The target was a type II secretion system protein GspF domain-containing protein.

Target sequence: MNLPDKQQRNARFWRKFLRLTRGRVPVLRTLEVVAGEENDAAFRAVISSIKEAMEQGTSMSQALRKYPSEFSASVIELVGMAEKSGAWDEILREIVDGLSEGTFE

Starting nanobody binder, numbered sequentially along the chain: EVQLVESGGGLVQPGGSLRLSCVGSGRTSSIIFMGWYRQAPGQEPEFLARIFRRGFAEYADSVKGRFTISRDLAKSTVYLQMDYLKPEDTAVYYCNAFLSPGGANAWGQGTQVTVSS

Modelled complex:
């Protein structure tokens, strides 16, 4: 997968995540839904692994750190901030906008 | 590279106000948010406030209601309005920027704020 396709897939992932969070869907259910909709088998396995780690008590930001080729350091830190503050909608919007515009590149 | 330059520090009486400014230059398109920390002698650095590009702001509990962060995106500038200042607010105030995609931080050199009668 080349870089533009990976960037587009990552933007789609976070956009779905934002949409479900705005719908008040719990994070584990969100990951389950997004994994079920993911056509790329390798990325689907990454999402499932994150969900499994969180089921065992790992924070989402900590689970993402296992996949640095999929999630940039800045995105991971923003997720950590959302976990601490609870400001998921606001911070997810920053992530989605940055990935869509290429400013996180 | 992003460079940050603070200004607006100084001596002020208890109960007074100051407005700090921080101007960013360089690759400012990489800035995710800008904010302020402070450090008093012998103390750990303390987070005060940050503001994201979309205008979302977060504050430390210790300064909520007294400090206000704002920004001018066109000028890559962030401001910290500090009201009802107390002697305990005496510190060096640092501007900070959080950068994409590597998650690095840029820091200014700091500006001294002294609150005393």
């Amino acid at each position: 997968m080349n870089l533009p396709d990976k960037q587009q897939r990552n933007a789609r992932f976070w956009r779905k995540f934002l949409r479900l969070t705005r719908g008040r869907v719990p994070v584990l259910r969100t990951l389950e839904v997004v994994a079920g909709e993911e056509n790329d088998a390798a990325f689907r396995a990454v999402i499932s692994s994150i969900k499994e780690a969180m089921e065992q008590g790992t924070s989402m930001s900590q689970a993402l750190r296992k996949y640095p080729s999929e999630f940039s350091a800045s995105v991971i830190e923003l997720v950590g901030m959302a976990e601490k503050s609870g400001a998921w909608d606001e911070i997810l919007r920053e992530i989605v906008d940055g990935l869509s515009e290429g400013t996180f590149e | 590279e992003v460079q940050l330059v603070e200004s607006g520090g100084g001596l002020v009486q208890p109960g007074g106000s100051l407005r700090l400014s921080c101007v960013g230059s360089g690759r400012t398109s990489s800035i995710i948010f800008m904010g302020w920390y402070r450090q008093a002698p012998g103390q750990e650095p303390e987070f005060l406030a940050r503001i994201f590009r979309r205008g979302f702001a977060e504050y430390a509990d210790s300064v909520k209601g007294r400090f206000t962060i704002s920004r001018d995106l066109a000028k890559s500038t962030v401001y910290l309005q500090m009201d009802y200042l107390k002697p305990e607010d005496t510190a060096v105030y640092y501007c900070n920027a959080f950068l994409s995609p590597g998650g690095a931080n840029a820091w200014g050199q700091g500006t001294q704020v002294t609150v005393s009668s």

All structures and binding outcomes were computed predictions, not measurements.

Once the binder took on p.Glu58Tyr in the first trial, it was predicted to bind far more loosely. Glu58, in CDR2, had hydrogen-bonded to target Ser85, whereas the variant could not be placed reliably. The aromatic ring may have been too bulky for this site, and the starting design remained the current lead.

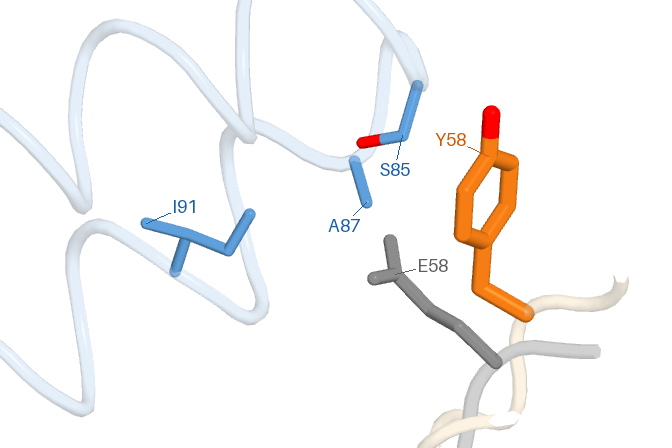
The p.Glu58Tyr site (old side chain gray, new orange) with target Ser85, Ala87 and Ile91 (blue). In every panel, a dashed line is a polar contact in that particular model; only those that persist from model to model count as bonds in the text.

For p.Ser29Thr, in CDR1, predicted affinity was essentially unaltered. Both residues only grazed target Thr103, so the extra methyl group probably had little to engage. The edit was not kept.

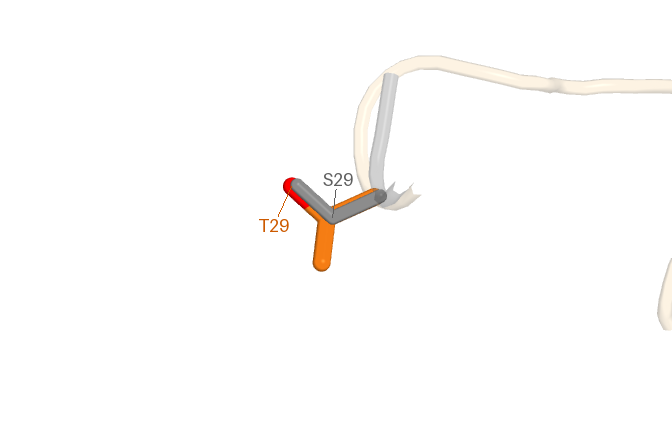
The p.Ser29Thr site, with no target residue near enough to draw.

Versus the current lead, the variant with p.Arg54Ser and p.Leu99Thr was predicted to be weaker. In CDR2, Arg54 had lain against target Arg93, Glu94 and Asp97, forming a salt bridge with Asp97; serine offered only hydrogen bonding to Glu94. Since CDR3 position 99 stayed marginal, losing the arginine was the likelier cause.

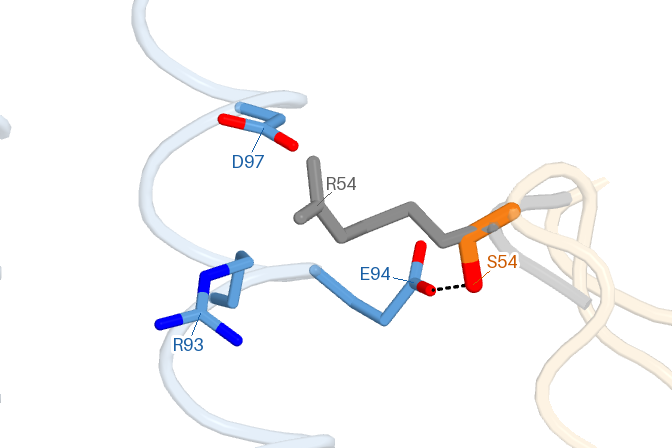
The p.Arg54Ser site with target Arg93, Glu94 and Asp97.

The next trial combined p.Arg54Gln, p.Phe56Glu and p.Phe98Thr, and predicted binding worsened sharply. No dependable complex emerged. The edits removed Arg54's charge and the rings that had met target Ala87 and Glu90 (Phe56) and Ser74, Glu77 and Leu78 (Phe98). Target Glu90 may also have repelled the new glutamate.

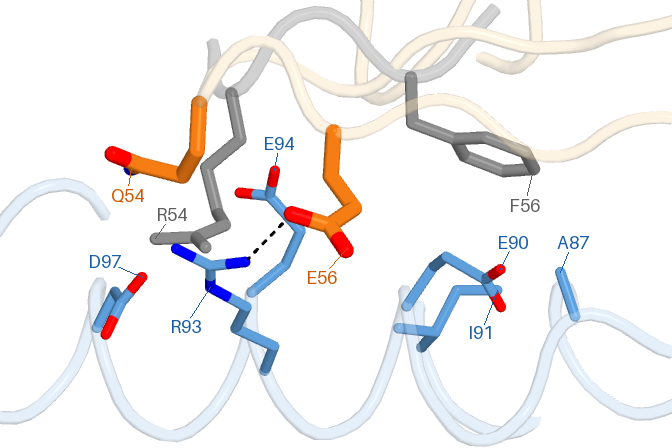
The p.Arg54Gln and p.Phe56Glu sites with target Ala87, Glu90, Ile91, Arg93, Glu94 and Asp97.

With p.Phe33Val and p.Ser100Ala in place, the binder was predicted to bind more tightly and became the current lead. In CDR1, Phe33 had covered target Met81; with the smaller valine there, binder Arg50 and Phe52 reached Met81 instead, and Phe52 also met target Ile91. In CDR3, Ala100 traded a hydrogen bond to the target's Thr103 backbone for packing against that residue, while retaining Phe104. Better nonpolar fit may explain the gain, though neither edit was isolated.

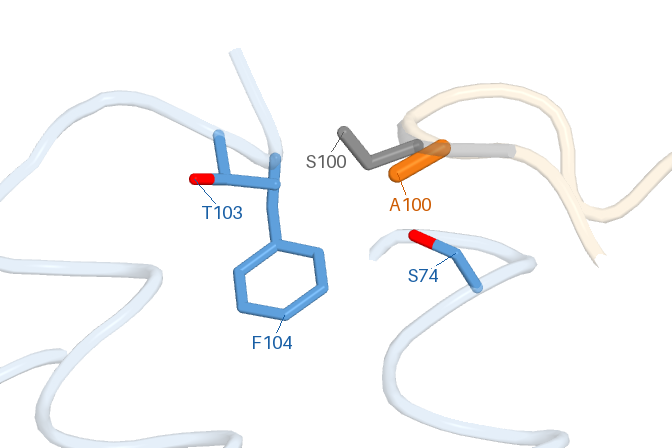
The p.Ser100Ala site with target Ser74, Thr103 and Phe104.

Modelled affinity for p.Arg50Thr with p.Pro101Tyr was severely compromised, and the binding mode became uncertain. Arg50 had rested on target Met81, while Pro101, in CDR3, had made backbone hydrogen bonds to target Ser74 and touched Phe104 and Glu105. Proline's rigidity may have shaped the loop for those contacts.

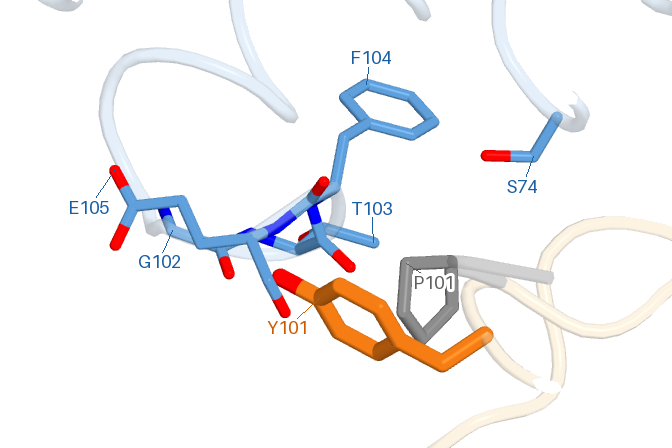
The p.Pro101Tyr variant, laid onto the earlier pose, with target Ser74 and Gly102 to Glu105.

Against the current lead, the variant carrying p.Glu58Met, p.Gly102Asp and p.Gly103Ala was the stronger predicted binder, and all three edits were kept. Met58 replaced the hydrogen bond to target Ser85 with packing, and Ala103 settled against target Ala73 and Ser74, which glycine had only skimmed. Binder Asp102 stayed peripheral, and Arg50 left target Met81. The added nonpolar surface plausibly helped, with flexible methionine fitting where tyrosine had not.

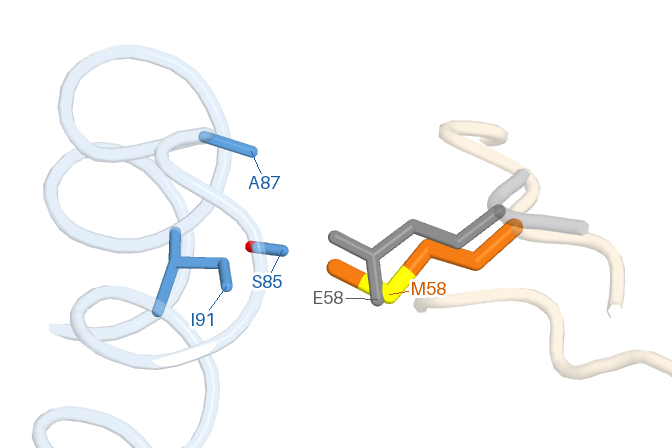
The p.Glu58Met site with target Ser85, Ala87 and Ile91.

Next came p.Phe52Met, p.Arg53Ser and p.Ala100Phe, for which computed binding worsened greatly. In CDR2, Phe52 had spanned target Leu78, Met81, Ile91 and Glu94, while Arg53 had formed a salt bridge with target Glu101 and a hydrogen bond with Thr103. Losing these, or crowding target Phe104 with a ring at binder position 100, could explain why no credible complex was obtained.

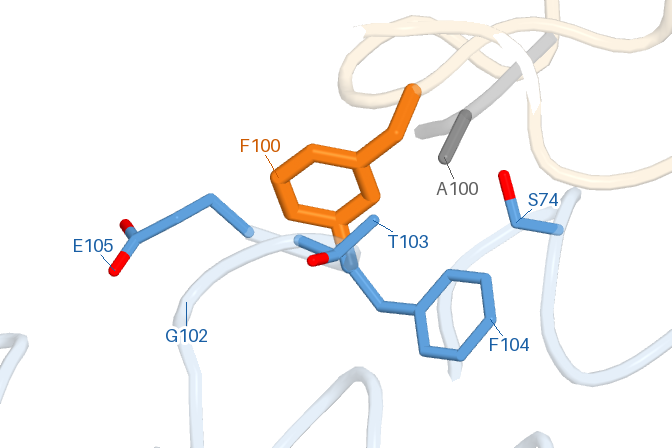
The p.Ala100Phe site with target Ser74 and Gly102 to Glu105.

Once p.Arg54Trp and p.Pro101Leu were introduced, the binder was expected to bind far more loosely. Its placement was unresolved, but tryptophan could not supply the salt bridge to target Asp97, and leucine presumably relaxed the loop beside target Ser74.

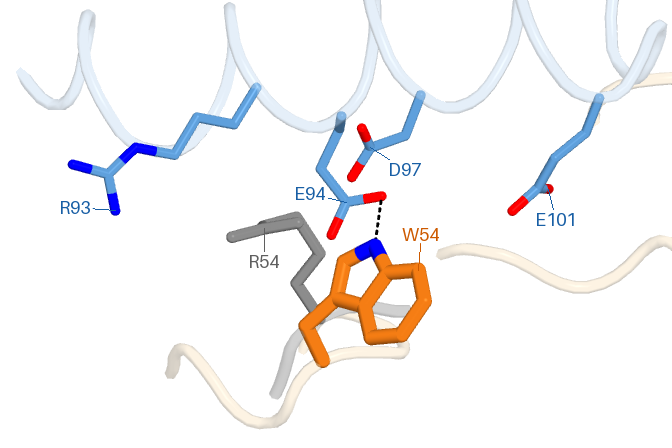
The p.Arg54Trp site with target Arg93, Glu94, Asp97 and Glu101.

Predicted affinity for p.Phe52Leu was reduced. Leucine kept target Ile91 and Glu94 and added Glu90, but lost Leu78 and Met81. Although binder Val33 now reached Met81, the smaller aliphatic side chain apparently could not replace a ring spanning this hydrophobic patch.

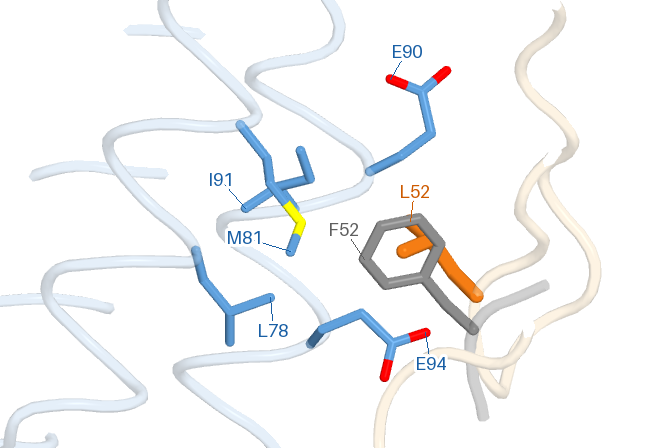
The p.Phe52Leu site with target Leu78, Met81, Glu90, Ile91 and Glu94.

Relative to the current lead, p.Phe98Leu gave a stronger binder in the prediction and was carried forward. The CDR3 phenylalanine had contacted target Ser74, Glu77, Leu78 and Met81; leucine kept only Glu77, while binder Arg50 regained Met81. The contacts alone did not explain the gain, although relief of crowding was possible.

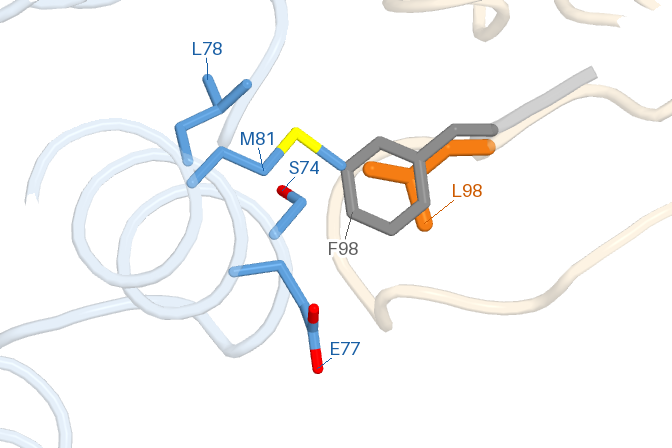
The p.Phe98Leu site with target Ser74, Glu77, Leu78 and Met81.

The following trial joined p.Arg54Ser, p.Met58Gln and p.Leu98Phe, and modelled binding worsened. Ser54 hydrogen-bonded to target Glu94 but gave up the Asp97 salt bridge. Gln58 exchanged packing against target Ser85 and Ile91 for a hydrogen bond to Ser85. Phe98 recovered its broader contacts, which had already proved less favorable, so each edit may have contributed.

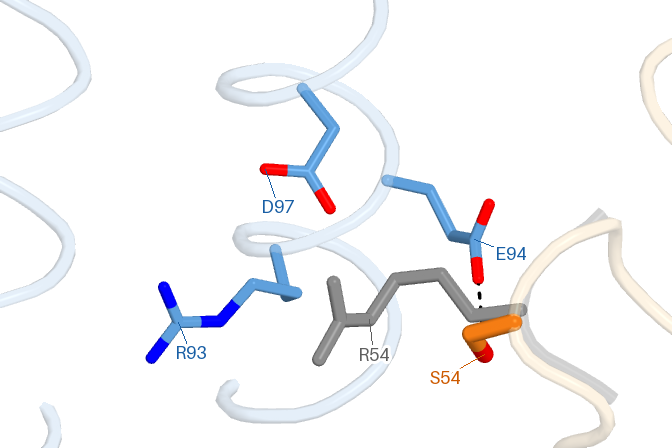
The p.Arg54Ser edit beside target Arg93, Glu94 and Asp97.

After p.Phe52Ser, p.Leu99Phe and p.Asp102Ser were made, the binder was predicted to hold the target much more loosely. Ser52 hydrogen-bonded to target Glu94 but abandoned Leu78, Met81 and Ile91. Binder positions 99 and 102 remained at the fringe, pointing to the lost ring as the main cost.

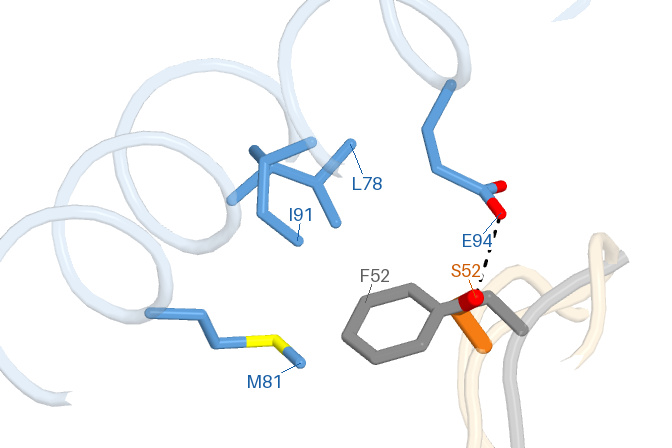
The p.Phe52Ser site with target Leu78, Met81, Ile91 and Glu94.

For p.Ser29Ala, p.Phe52Trp and p.Pro101Leu together, computed affinity was heavily compromised, and no trustworthy arrangement was found. Binder Ser29 had been marginal, so the likelier causes were an oversized ring at the target's hydrophobic patch and loss of the proline beside target Ser74.

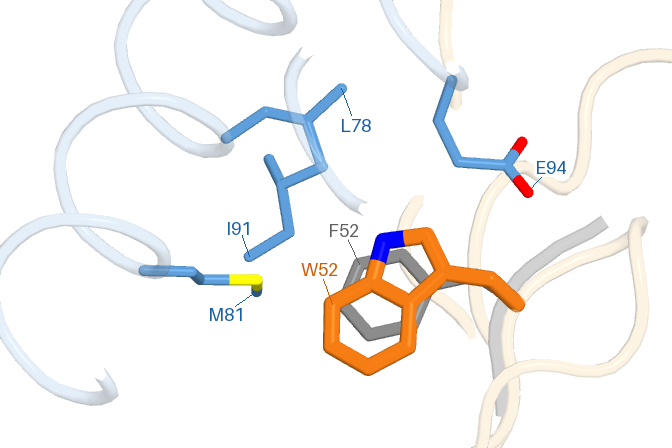
The p.Phe52Trp site with target Leu78, Met81, Ile91 and Glu94.

Compared with the current lead, the p.Val33Ala variant was predicted to be far weaker. Valine had only brushed target Leu78, and alanine made no lasting contact. Elsewhere, binder Phe52 lost target Ile91, Met58 lost target Ser85, and Arg53 lost its backbone hydrogen bond to target Glu94. Valine may therefore have served to support CDR2.

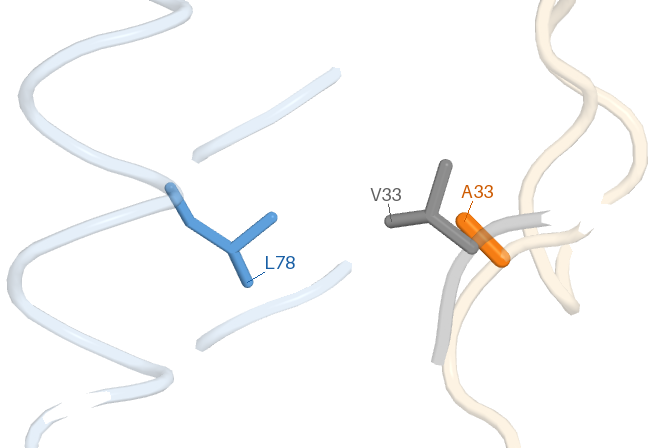
The p.Val33Ala site with target Leu78.

When the edits were p.Ile32Tyr, p.Arg54Met and p.Ala100Asp, predicted binding fell steeply. Tyr32 kept target Leu78 and Phe104 and added Ser74, while Asp100 hydrogen-bonded to target Ser74 and the Phe104 backbone. Met54 still lay against target Glu94 and Asp97, but without a salt bridge. That loss and the cost of partly burying a carboxylate may have outweighed the new contacts.

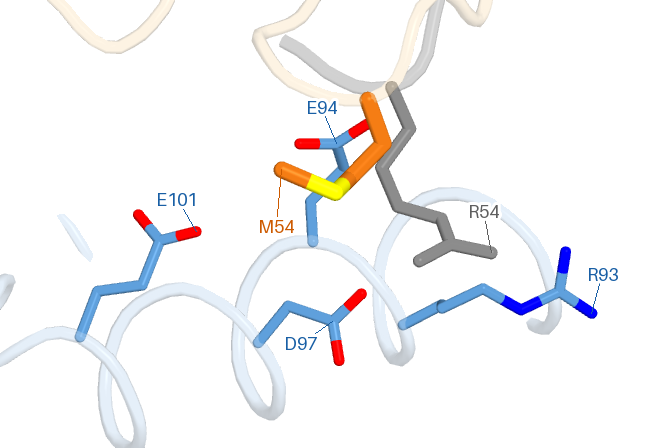
The p.Arg54Met site with target Arg93, Glu94, Asp97 and Glu101.

Once it carried p.Arg53Gly, p.Pro101Met and p.Ala103Val, the binder was modelled as binding far more loosely. Gly53 lost the salt bridge to target Glu101 and the hydrogen bonds to Glu94 and Thr103. Met101 had no persistent contact, and Val103 kept target Ala73 but not Ser74. Both CDR2 and CDR3 thus appeared to lose anchoring.

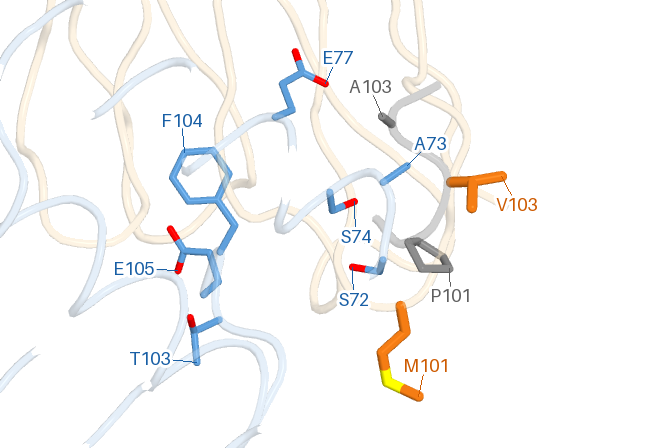
The p.Pro101Met and p.Ala103Val sites with target Ser72 to Ser74, Glu77 and Thr103 to Glu105.

Expected affinity for p.Phe52His was greatly reduced. Histidine retained target Ile91 and hydrogen-bonded to Glu94, but left Leu78 and Met81. As with serine, a polar bond seemed a poor exchange for hydrophobic coverage.

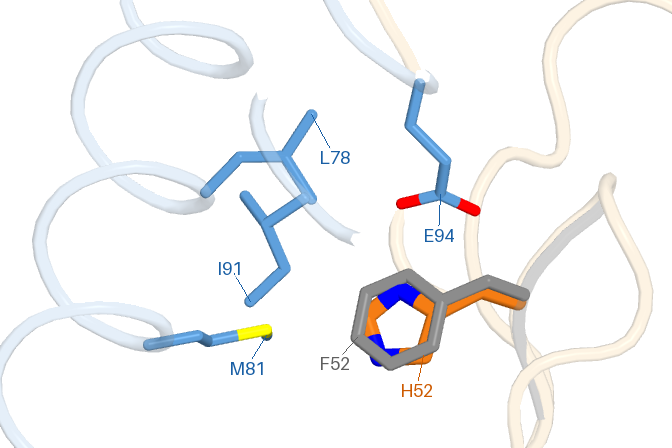
The p.Phe52His site with target Leu78, Met81, Ile91 and Glu94.

Versus the current lead, the variant with p.Ser30Arg, p.Val33Phe and p.Ala100Gly was the weaker predicted binder. Phe33 occupied target Leu78 and Met81, apparently displacing binder Phe52 from Met81 and Ile91. Gly100, lacking a methyl group, lost the packing against target Thr103 and Phe104, while Arg30 in CDR1 scarcely reached Thr103.

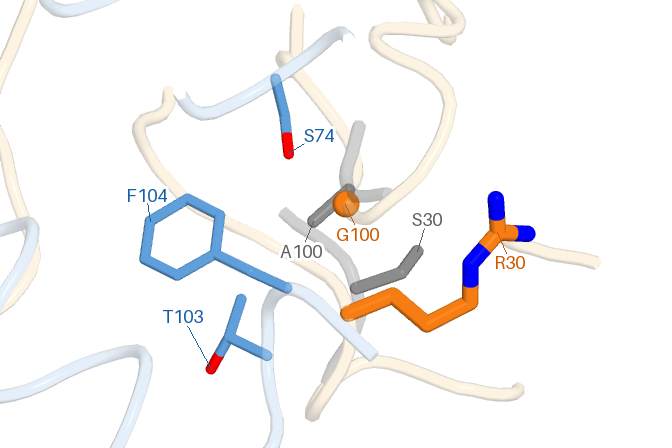
The p.Ala100Gly and p.Ser30Arg sites with target Ser74, Thr103 and Phe104.

The best design overall carried p.Phe33Val, p.Glu58Met, p.Phe98Leu, p.Ser100Ala, p.Gly102Asp and p.Gly103Ala. Its interface was modelled with confidence, and it was predicted to bind far better than the starting design.

Final sequence: EVQLVESGGGLVQPGGSLRLSCVGSGRTSSIIVMGWYRQAPGQEPEFLARIFRRGFAMYADSVKGRFTISRDLAKSTVYLQMDYLKPEDTAVYYCNALLAPDAANAWGQGTQVTVSS

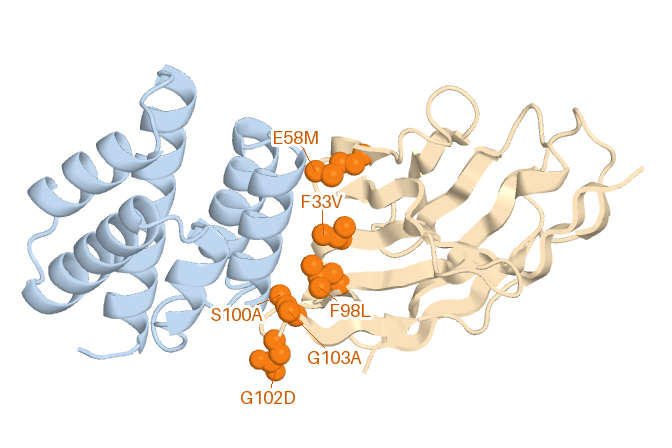
The final complex, with the target pale blue, the binder pale orange and side chains differing from the start as orange spheres.

The predictions favored a binder whose CDR2 joined a hydrophobic center to positive charges. Phe52 covered target Leu78, Met81 and Ile91, flanked by Phe56 and a flexible, nonpolar Met58, while Arg53 and Arg54 paired with target Glu101 and Asp97. Binder Ile32 added contact with target Leu78 and Phe104, and Arg50 with target Met81. In CDR3, the predictions favored Pro101 against target Ser74 and alanines at positions 100 and 103, although these, like the arginines, were only edited in combination. Medium-sized aliphatic residues suited binder positions 33 and 98.

The predictions disfavored smaller or polar replacements for Phe52, tyrosine at 58, alanine at 33, and combinations that removed the CDR2 arginines or Pro101. Extra hydrogen bonds or broader contacts did not by themselves improve predicted binding to this target.